The target is an SRPBCC family protein from Legionella qingyii.

Target sequence: MPMEVGIEIHKPMSRLVNFVAQQKNMPLWTCHQSIIATKHGYYEIRSRSRYSLDTKIKKIDESTACIIYKWVHSTYEYQVCIYITKINLKKSYIYMHMTDKKFIPVFKSELRVLKSILEKKDYPEKQRDYLKINRHHIHIYKTF

Starting binder sequence: GSWSFSIDSSSFSPEQRRIFEEFEEFYPEITKPFPPPETLEELLAEVQEYLRILAFYLDAYGIDLDDLLS

A model of the two together, with the target as the first chain:
Amino acid sequence: MPMEVGIEIHKPMSRLVNFVAQQKNMPLWTCHQSIIATKHGYYEIRSRSRYSLDTKIKKIDESTACIIYKWVHSTYEYQVCIYITKINLKKSYIYMHMTDKKFIPVFKSELRVLKSILEKKDYPEKQRDYLKINRHHIHIYKTF
Amino acid sequence: GSWSFSIDSSSFSPEQRRIFEEFEEFYPEITKPFPPPETLEELLAEVQEYLRILAFYLDAYGIDLDDLLS
Repeated sequence: MPMEVGIEIHKPMSRLVNFVAQQKNMPLWTCHQSIIATKHGYYEIRSRSRYSLDTKIKKIDESTACIIYKWVHSTYEYQVCIYITKINLKKSYIYMHMTDKKFIPVFKSELRVLKSILEKKDYPEKQRDYLKINRHHIHIYKTF
Repeated sequence: GSWSFSIDSSSFSPEQRRIFEEFEEFYPEITKPFPPPETLEELLAEVQEYLRILAFYLDAYGIDLDDLLS
């Protein structure tokens, strides 16, 4: 059974849709940090790979929209659908149907960051050097 | 050959270990299309990304990465 994972955000639906649908905003609230804009569109760079990244807004009805993100690299294609629904003029609900429980924690964290940004409870965007802070717990080795 | 890394989890509590093992099943699903790193520089960039995503994951459980790895 797919699980619904979502959060209530105290902002109008249009505010959520406009923010979430813009690829340039993804590094602000998701684990997708390396989003670049070019004359040919948006791309995500992850490690050593470049993925074409498209978004699409699908209006389901007056009170519900689906934001579709689509990554493409060579023949590989991956798609995510995030639903945004109107609760009232000042409140919205944003959610995803998740079939794999392993993805739930990261999405919950992303939603909490999104809520904080949209409700003006800013997260300072300071780049942490996680490797320097945690070097002592990481064993690095070469495989042959 | 290629470069790899691992996390010292020997001091994790049973709850921390369960959550870490859950993350370890999650993380490969988002890195499947990426080839393994061939240089140390590439590995270090991957470790930075891994730790950032782990911090994101742990936040859902109210766990601070620095506390986990202290």

All structures here are computed models, so every effect on binding is a prediction rather than a measurement.

## Mutant D59K

D59K leaves predicted binding about the same. In the parent, D59 on the binder's second helix forms a salt bridge with target R112, whereas lysine only grazes the target's S109, R112 and V113. Reversing the charge makes so little difference that this salt bridge appears dispensable. The parent stays.

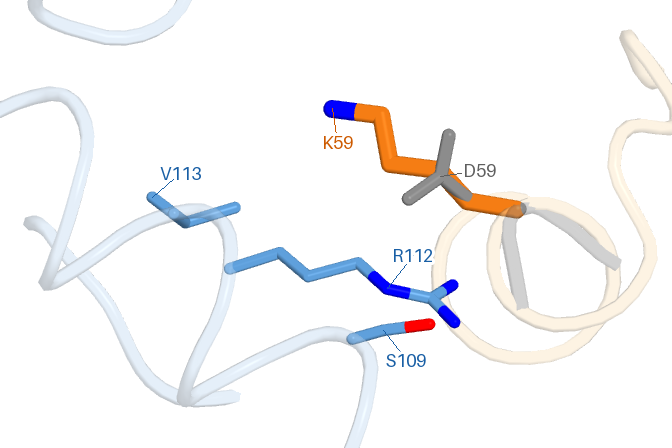
D59K beside target S109, R112 and V113, with the old side chain gray, the new one orange and target residues blue. In every panel, a dashed line is a polar contact in that particular model; the text goes by what most predictions agree on, which may be fewer bonds.

## Mutant A60V

A60V is predicted to impair binding and is dropped. Binder A60, also on the second helix, lies against target P105 and makes a backbone hydrogen bond with target S109. The mutant cannot be placed reliably on the target, but a branched valine may be too bulky where the helices approach closely.

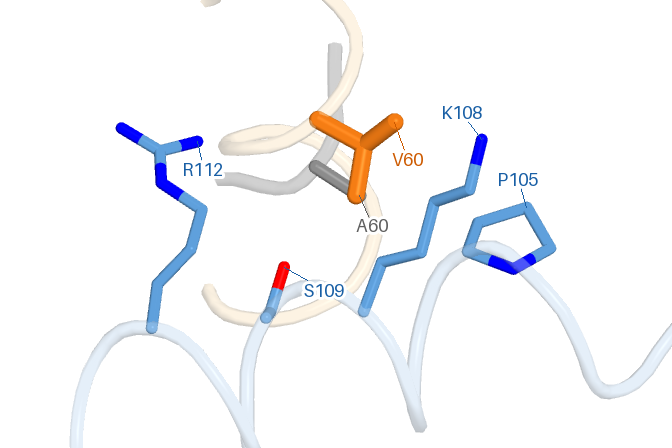
A60V with target P105, K108, S109 and R112.

## Mutant F26Q+F56R

F26Q+F56R is expected to be a much weaker binder and is discarded. F26, on the binder's first helix, covers target K102, F103 and V106, while F56, on the second, rests against target T30, S109 and E110. Replacing both rings with polar side chains probably costs hydrophobic contact, though the mutant's position is uncertain and the two effects cannot be separated.

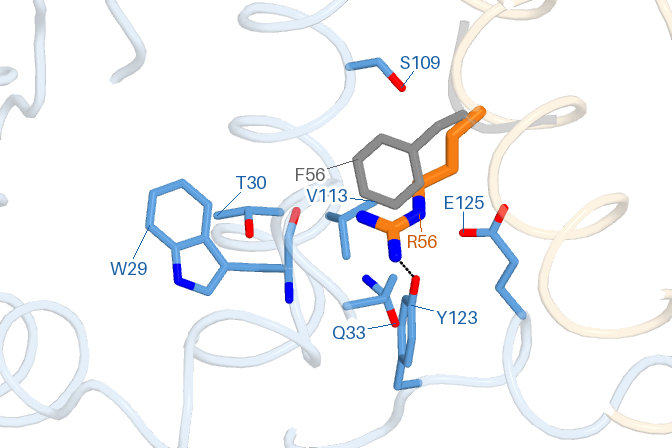
F56R with target W29, T30, Q33, S109, V113, Y123 and E125.

## Mutant E22L

The calculation is indifferent to E22L. Glutamate at this position on the binder's first helix only brushes target K101, K102 and P105, and leucine only brushes K102. A hydrophobic side chain seems to find little to bury at this edge of the interface, and the parent is kept.

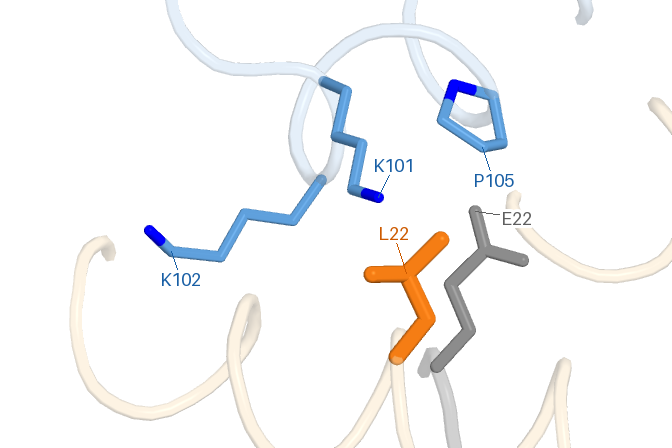
E22L near target K101, K102 and P105.

## Mutant I7E

Predicted binding is weaker with I7E, which is not kept. I7, on the binder's strand, makes only light contact with target H137 and I138, and the mutant has no dependable bound model. A charge may be unwelcome beside the nonpolar I138, or may unsettle the strand, which pairs with the target's backbone.

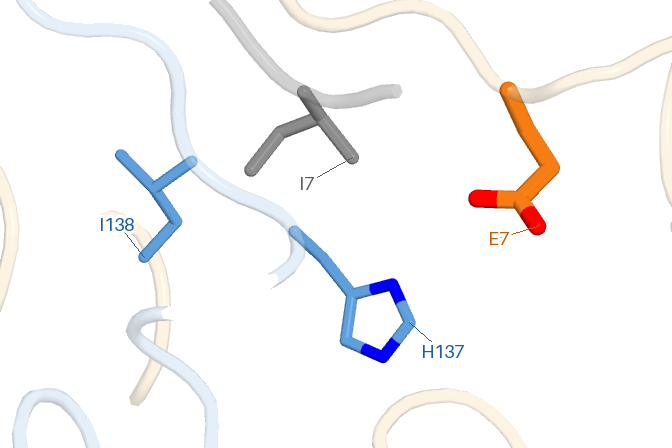
I7E laid onto the parent's pose, with target H137 and I138.

## Mutant L44M+L65T

L44M+L65T is disfavored by the calculation and set aside. L44, on the binder's second helix, meets target L131, and L65, on the third, meets target Y130. Flexible methionine or small, polar threonine could loosen the fit around this hydrophobic pair, but the mutant's placement is unclear and neither change is tested alone.

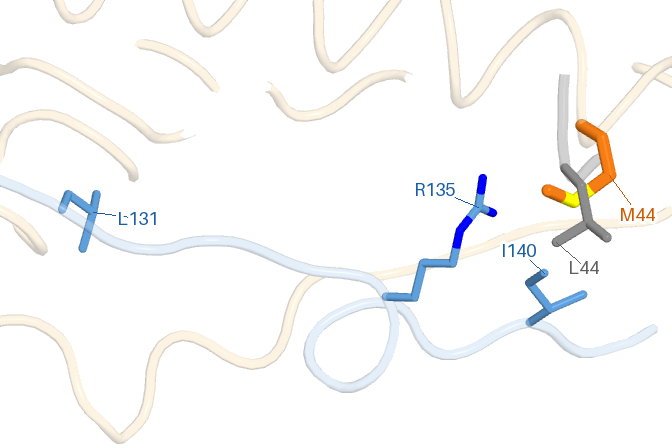
L44M with target L131, R135 and I140.

## Mutant P36L

P36L has no appreciable effect on predicted binding and is not adopted. This binder loop position makes a backbone hydrogen bond with target R48 as either proline or leucine. Nearby, binder F34 loses contact with target R46, S49 and Y51, while binder K32 and P33 reach target Y51 and H73, respectively. The loop seems able to trade contacts at little cost.

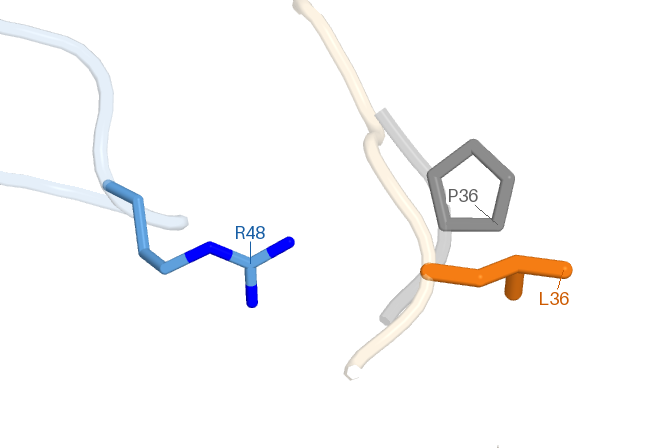
P36L next to target R48.

## Mutant I30T+A55P

I30T+A55P is expected to be a weaker binder, so the parent stands. I30, on the binder's first helix, lightly touches target R46 and F103, and A55, on the second, sits against target Y130. No reliable complex emerges. Proline lacks the backbone NH needed within a helix and is a plausible culprit, although the polar threonine may contribute.

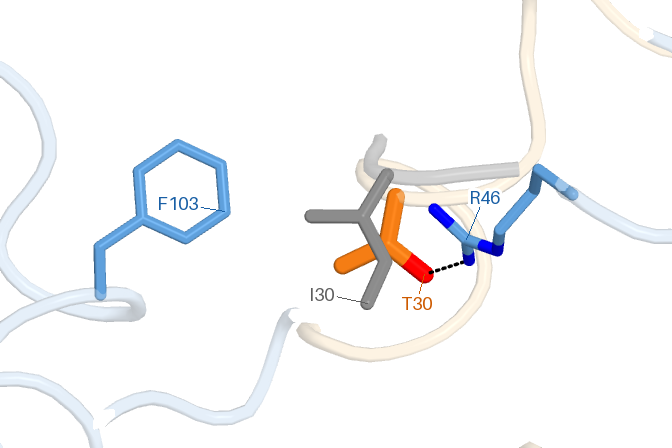
I30T near target R46 and F103.

## Mutant Y57F

Y57F is predicted to improve binding greatly and becomes the parent. On the binder's second helix, tyrosine lies against target P105 and V106 and hydrogen-bonds to the backbone of target K102. Phenylalanine gives up that bond but keeps the nonpolar contacts, suggesting that this patch suits a plain ring better than one whose hydroxyl must shed water. Binder E38 also gains a salt bridge with target R48, so the benefit may not be entirely local.

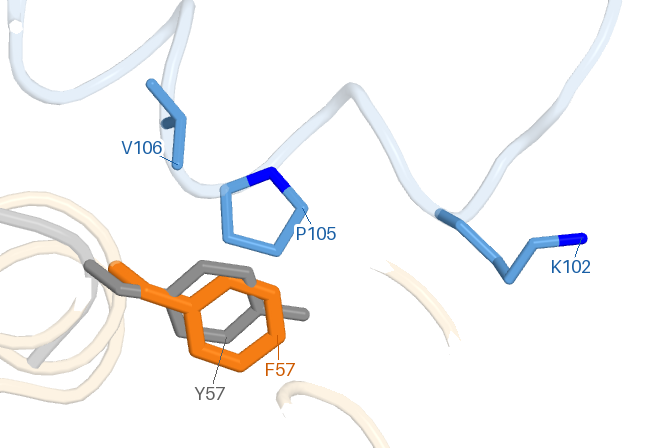
Y57F with target K102, P105 and V106.

## Mutant L51H

Predicted binding is much weaker with L51H, and it is dropped. L51, midway along the binder's second helix, nestles against target Y130 and I138. The mutant's bound position is unresolved, but a flat, polar imidazole is probably a poor substitute for leucine between these hydrophobic residues.

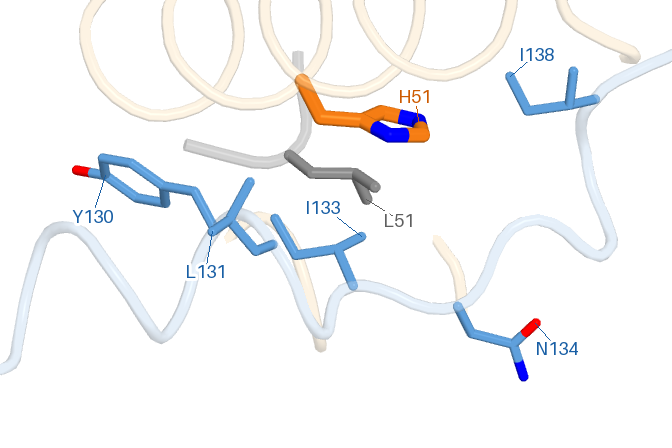
L51H among target Y130, L131, I133, N134 and I138.

## Mutant I30M

I30M is favored by the calculation and joins Y57F in the parent. Isoleucine on the binder's first helix now contacts target F103, whereas methionine reaches target C31. Its longer, unbranched side chain may fit this recess better while remaining nonpolar. Binder Q48 also gains a hydrogen bond to target Q33.

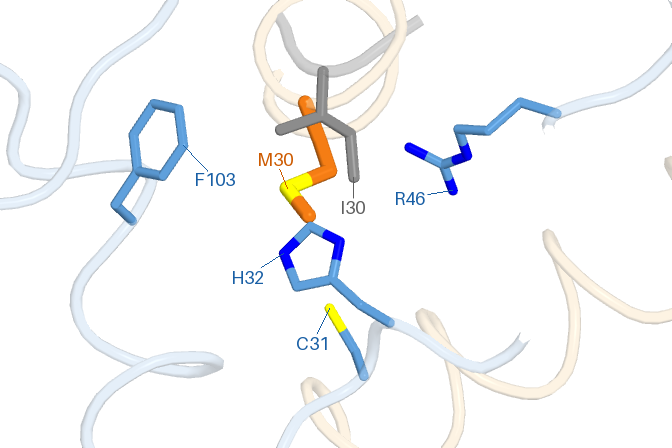
I30M with target C31, H32, R46 and F103.

## Mutant F56K

F56K is predicted to impair binding severely and is discarded. The binder's F56 ring bridges target W29, T30 and C31 on one side and target S109 and E110 on the other. The lysine mutant has no trustworthy bound model. Together with the earlier mutant containing F56R, this suggests that the site needs hydrophobic bulk more than a charged partner for E110.

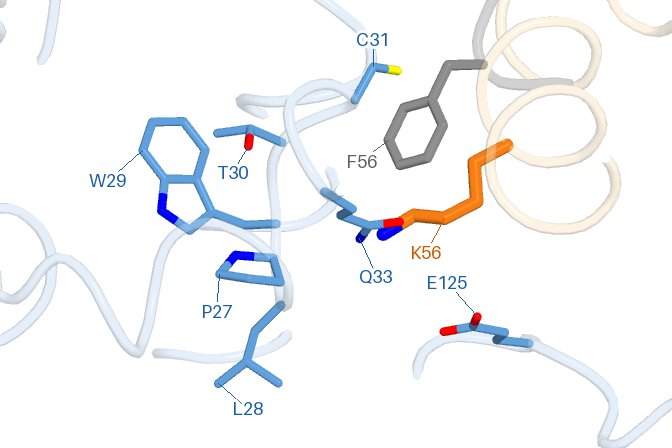
F56K with target P27, L28, W29, T30, C31, Q33 and E125.

## Mutant E22D

E22D is disfavored by the calculation, and the parent remains. Binder E22 has no persistent target contact here, while aspartate forms a salt bridge with target K102. However, binder F26 loses contact with K102, and binder E29 with target F103. Aspartate suits helices less well than glutamate or the tolerated leucine, so it may disturb the first helix more than its salt bridge repays.

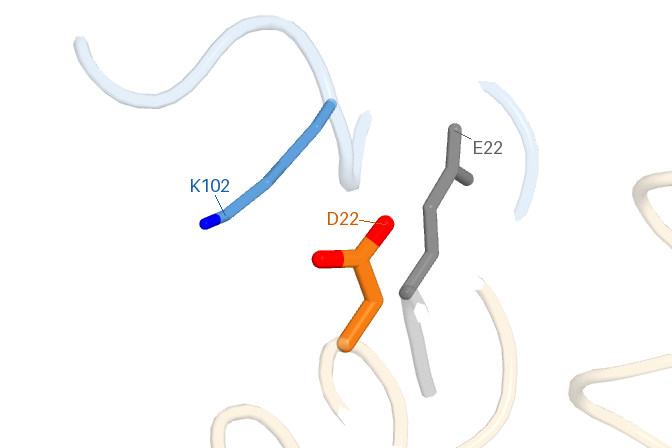
E22D beside target K102.

## Mutant E38A+A60D

E38A+A60D is expected to be a far weaker binder and is not kept. Alanine in the binder's loop removes the E38 salt bridge with target R48. D60 gains one with target R112 and contacts target P105 and K108, but loses the backbone hydrogen bond with target S109. Crowding at position 60 would agree with A60V, though either change could cause the loss.

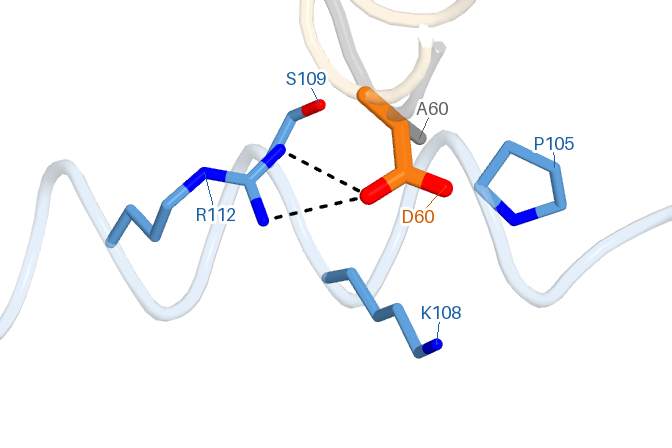
A60D with target P105, K108, S109 and R112.

## Mutant F26W

The calculation strongly disfavors F26W, which is dropped. Tryptophan touches the same target residues as phenylalanine: K102, F103 and V106. Elsewhere, binder Q48 loses its hydrogen bond to target Q33, and binder R52 its bond to the backbone of target P27. The larger ring may nudge the binder out of place, though the local contacts do not explain so large a loss.

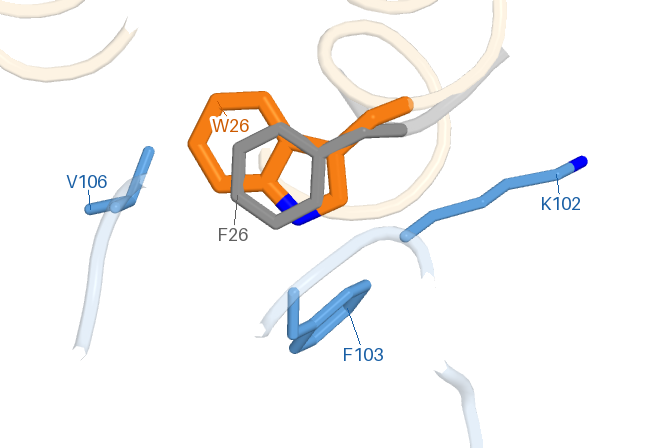
F26W against target K102, F103 and V106.

## Mutant F26W+E49D

With F26W+E49D, predicted binding is far weaker, and the parent stays. Tryptophan again meets target K102, F103 and V106. On the binder's second helix, E49 forms a salt bridge with target R46, which the shorter aspartate scarcely reaches. Since F26W alone causes a large predicted loss, the cost of E49D remains unknown.

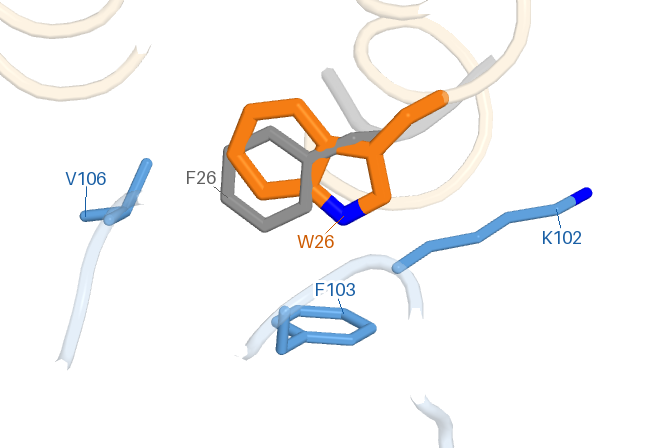
F26W, from the double mutant, with target K102, F103 and V106.

## Mutant S2T

S2T is predicted to leave binding essentially unchanged and is not adopted. At the start of the binder's strand, serine hydrogen-bonds with target T143 through both backbone and side chain. Threonine keeps only the backbone pairing, suggesting that the side-chain bonds add little.

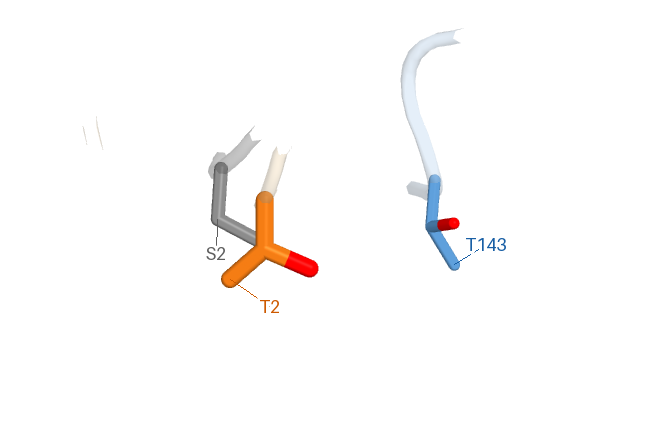
S2T next to target T143.

## Mutant I7Y+E49Q

I7Y+E49Q is predicted to impair binding sharply and is set aside. Binder I7 now rests against target I138, where tyrosine may be too large. Neutral glutamine cannot keep the salt bridge between binder E49 and target R46. The mutant's placement is uncertain, and neither change can be singled out.

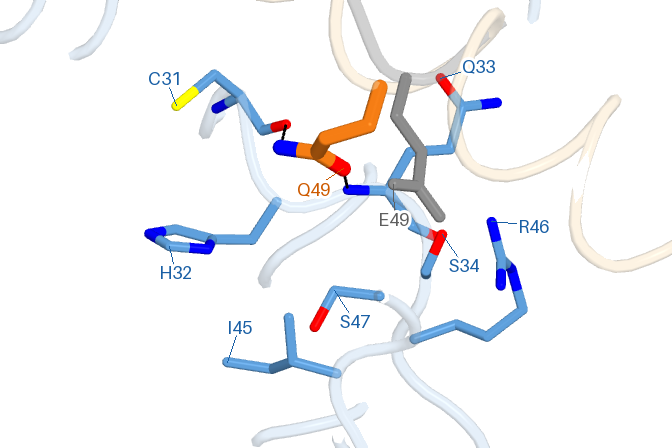
E49Q with target C31, H32, Q33, S34, I45, R46 and S47.

## Mutant E46D+A60G

E46D+A60G is expected to be a stronger binder and becomes the parent. On the binder's second helix, E46 only skims target S47, whereas aspartate forms a salt bridge with target R48. Glycine gives up alanine's close contact with target P105 and its backbone hydrogen bond with target S109. The new charge pair, extra room at position 60, or both could explain the gain.

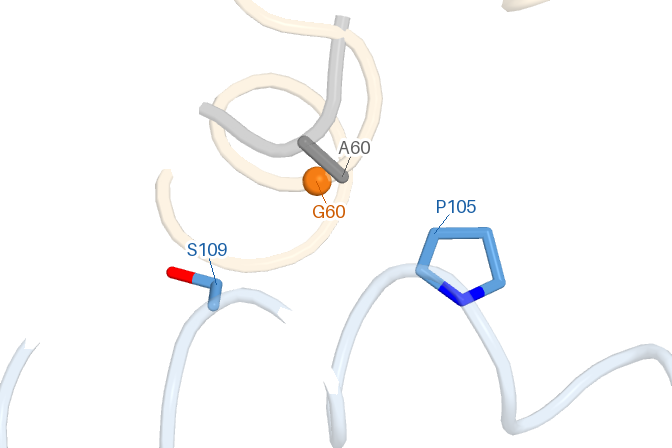
A60G near target P105 and S109.

## The resulting design

The best design carries I30M+E46D+Y57F+A60G. It is expected to be a much stronger binder than the starting design, and its interface is modeled with confidence.

Final binder sequence: GSWSFSIDSSSFSPEQRRIFEEFEEFYPEMTKPFPPPETLEELLADVQEYLRILAFFLDGYGIDLDDLLS

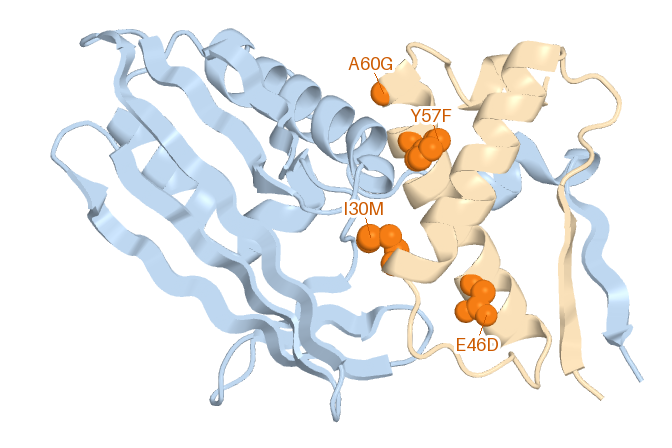
The final complex, with the target pale blue, the binder pale orange and the changed side chains as orange spheres.

## What the predictions favor

The predictions favor a binder strand that pairs with target H137 to T143 through the backbone of binder S2, S4, S6 and D8, alongside well-fitted hydrophobic side chains. Binder position 51 prefers leucine against target Y130 and I138, and position 56 phenylalanine between the target's W29 and S109 regions. Binder positions 26 and 57 favor phenylalanine over tryptophan and tyrosine, respectively, on the target helix spanning K102 to V106. Methionine suits binder position 30, near target C31 and F103, and position 60 appears best kept small.

Acidic binder residues facing target R46 and R48 are consistent with the predictions, though no mutant isolates their value. Binder positions 2, 36 and 59 tolerate the changes tried. The models argue against polar or charged side chains at binder 7, 51 and 56, extra bulk at 26 and 60, aspartate at 22, and probably proline within the second helix. Good nonpolar fit seems a better guide on this target than added hydrogen bonds or salt bridges.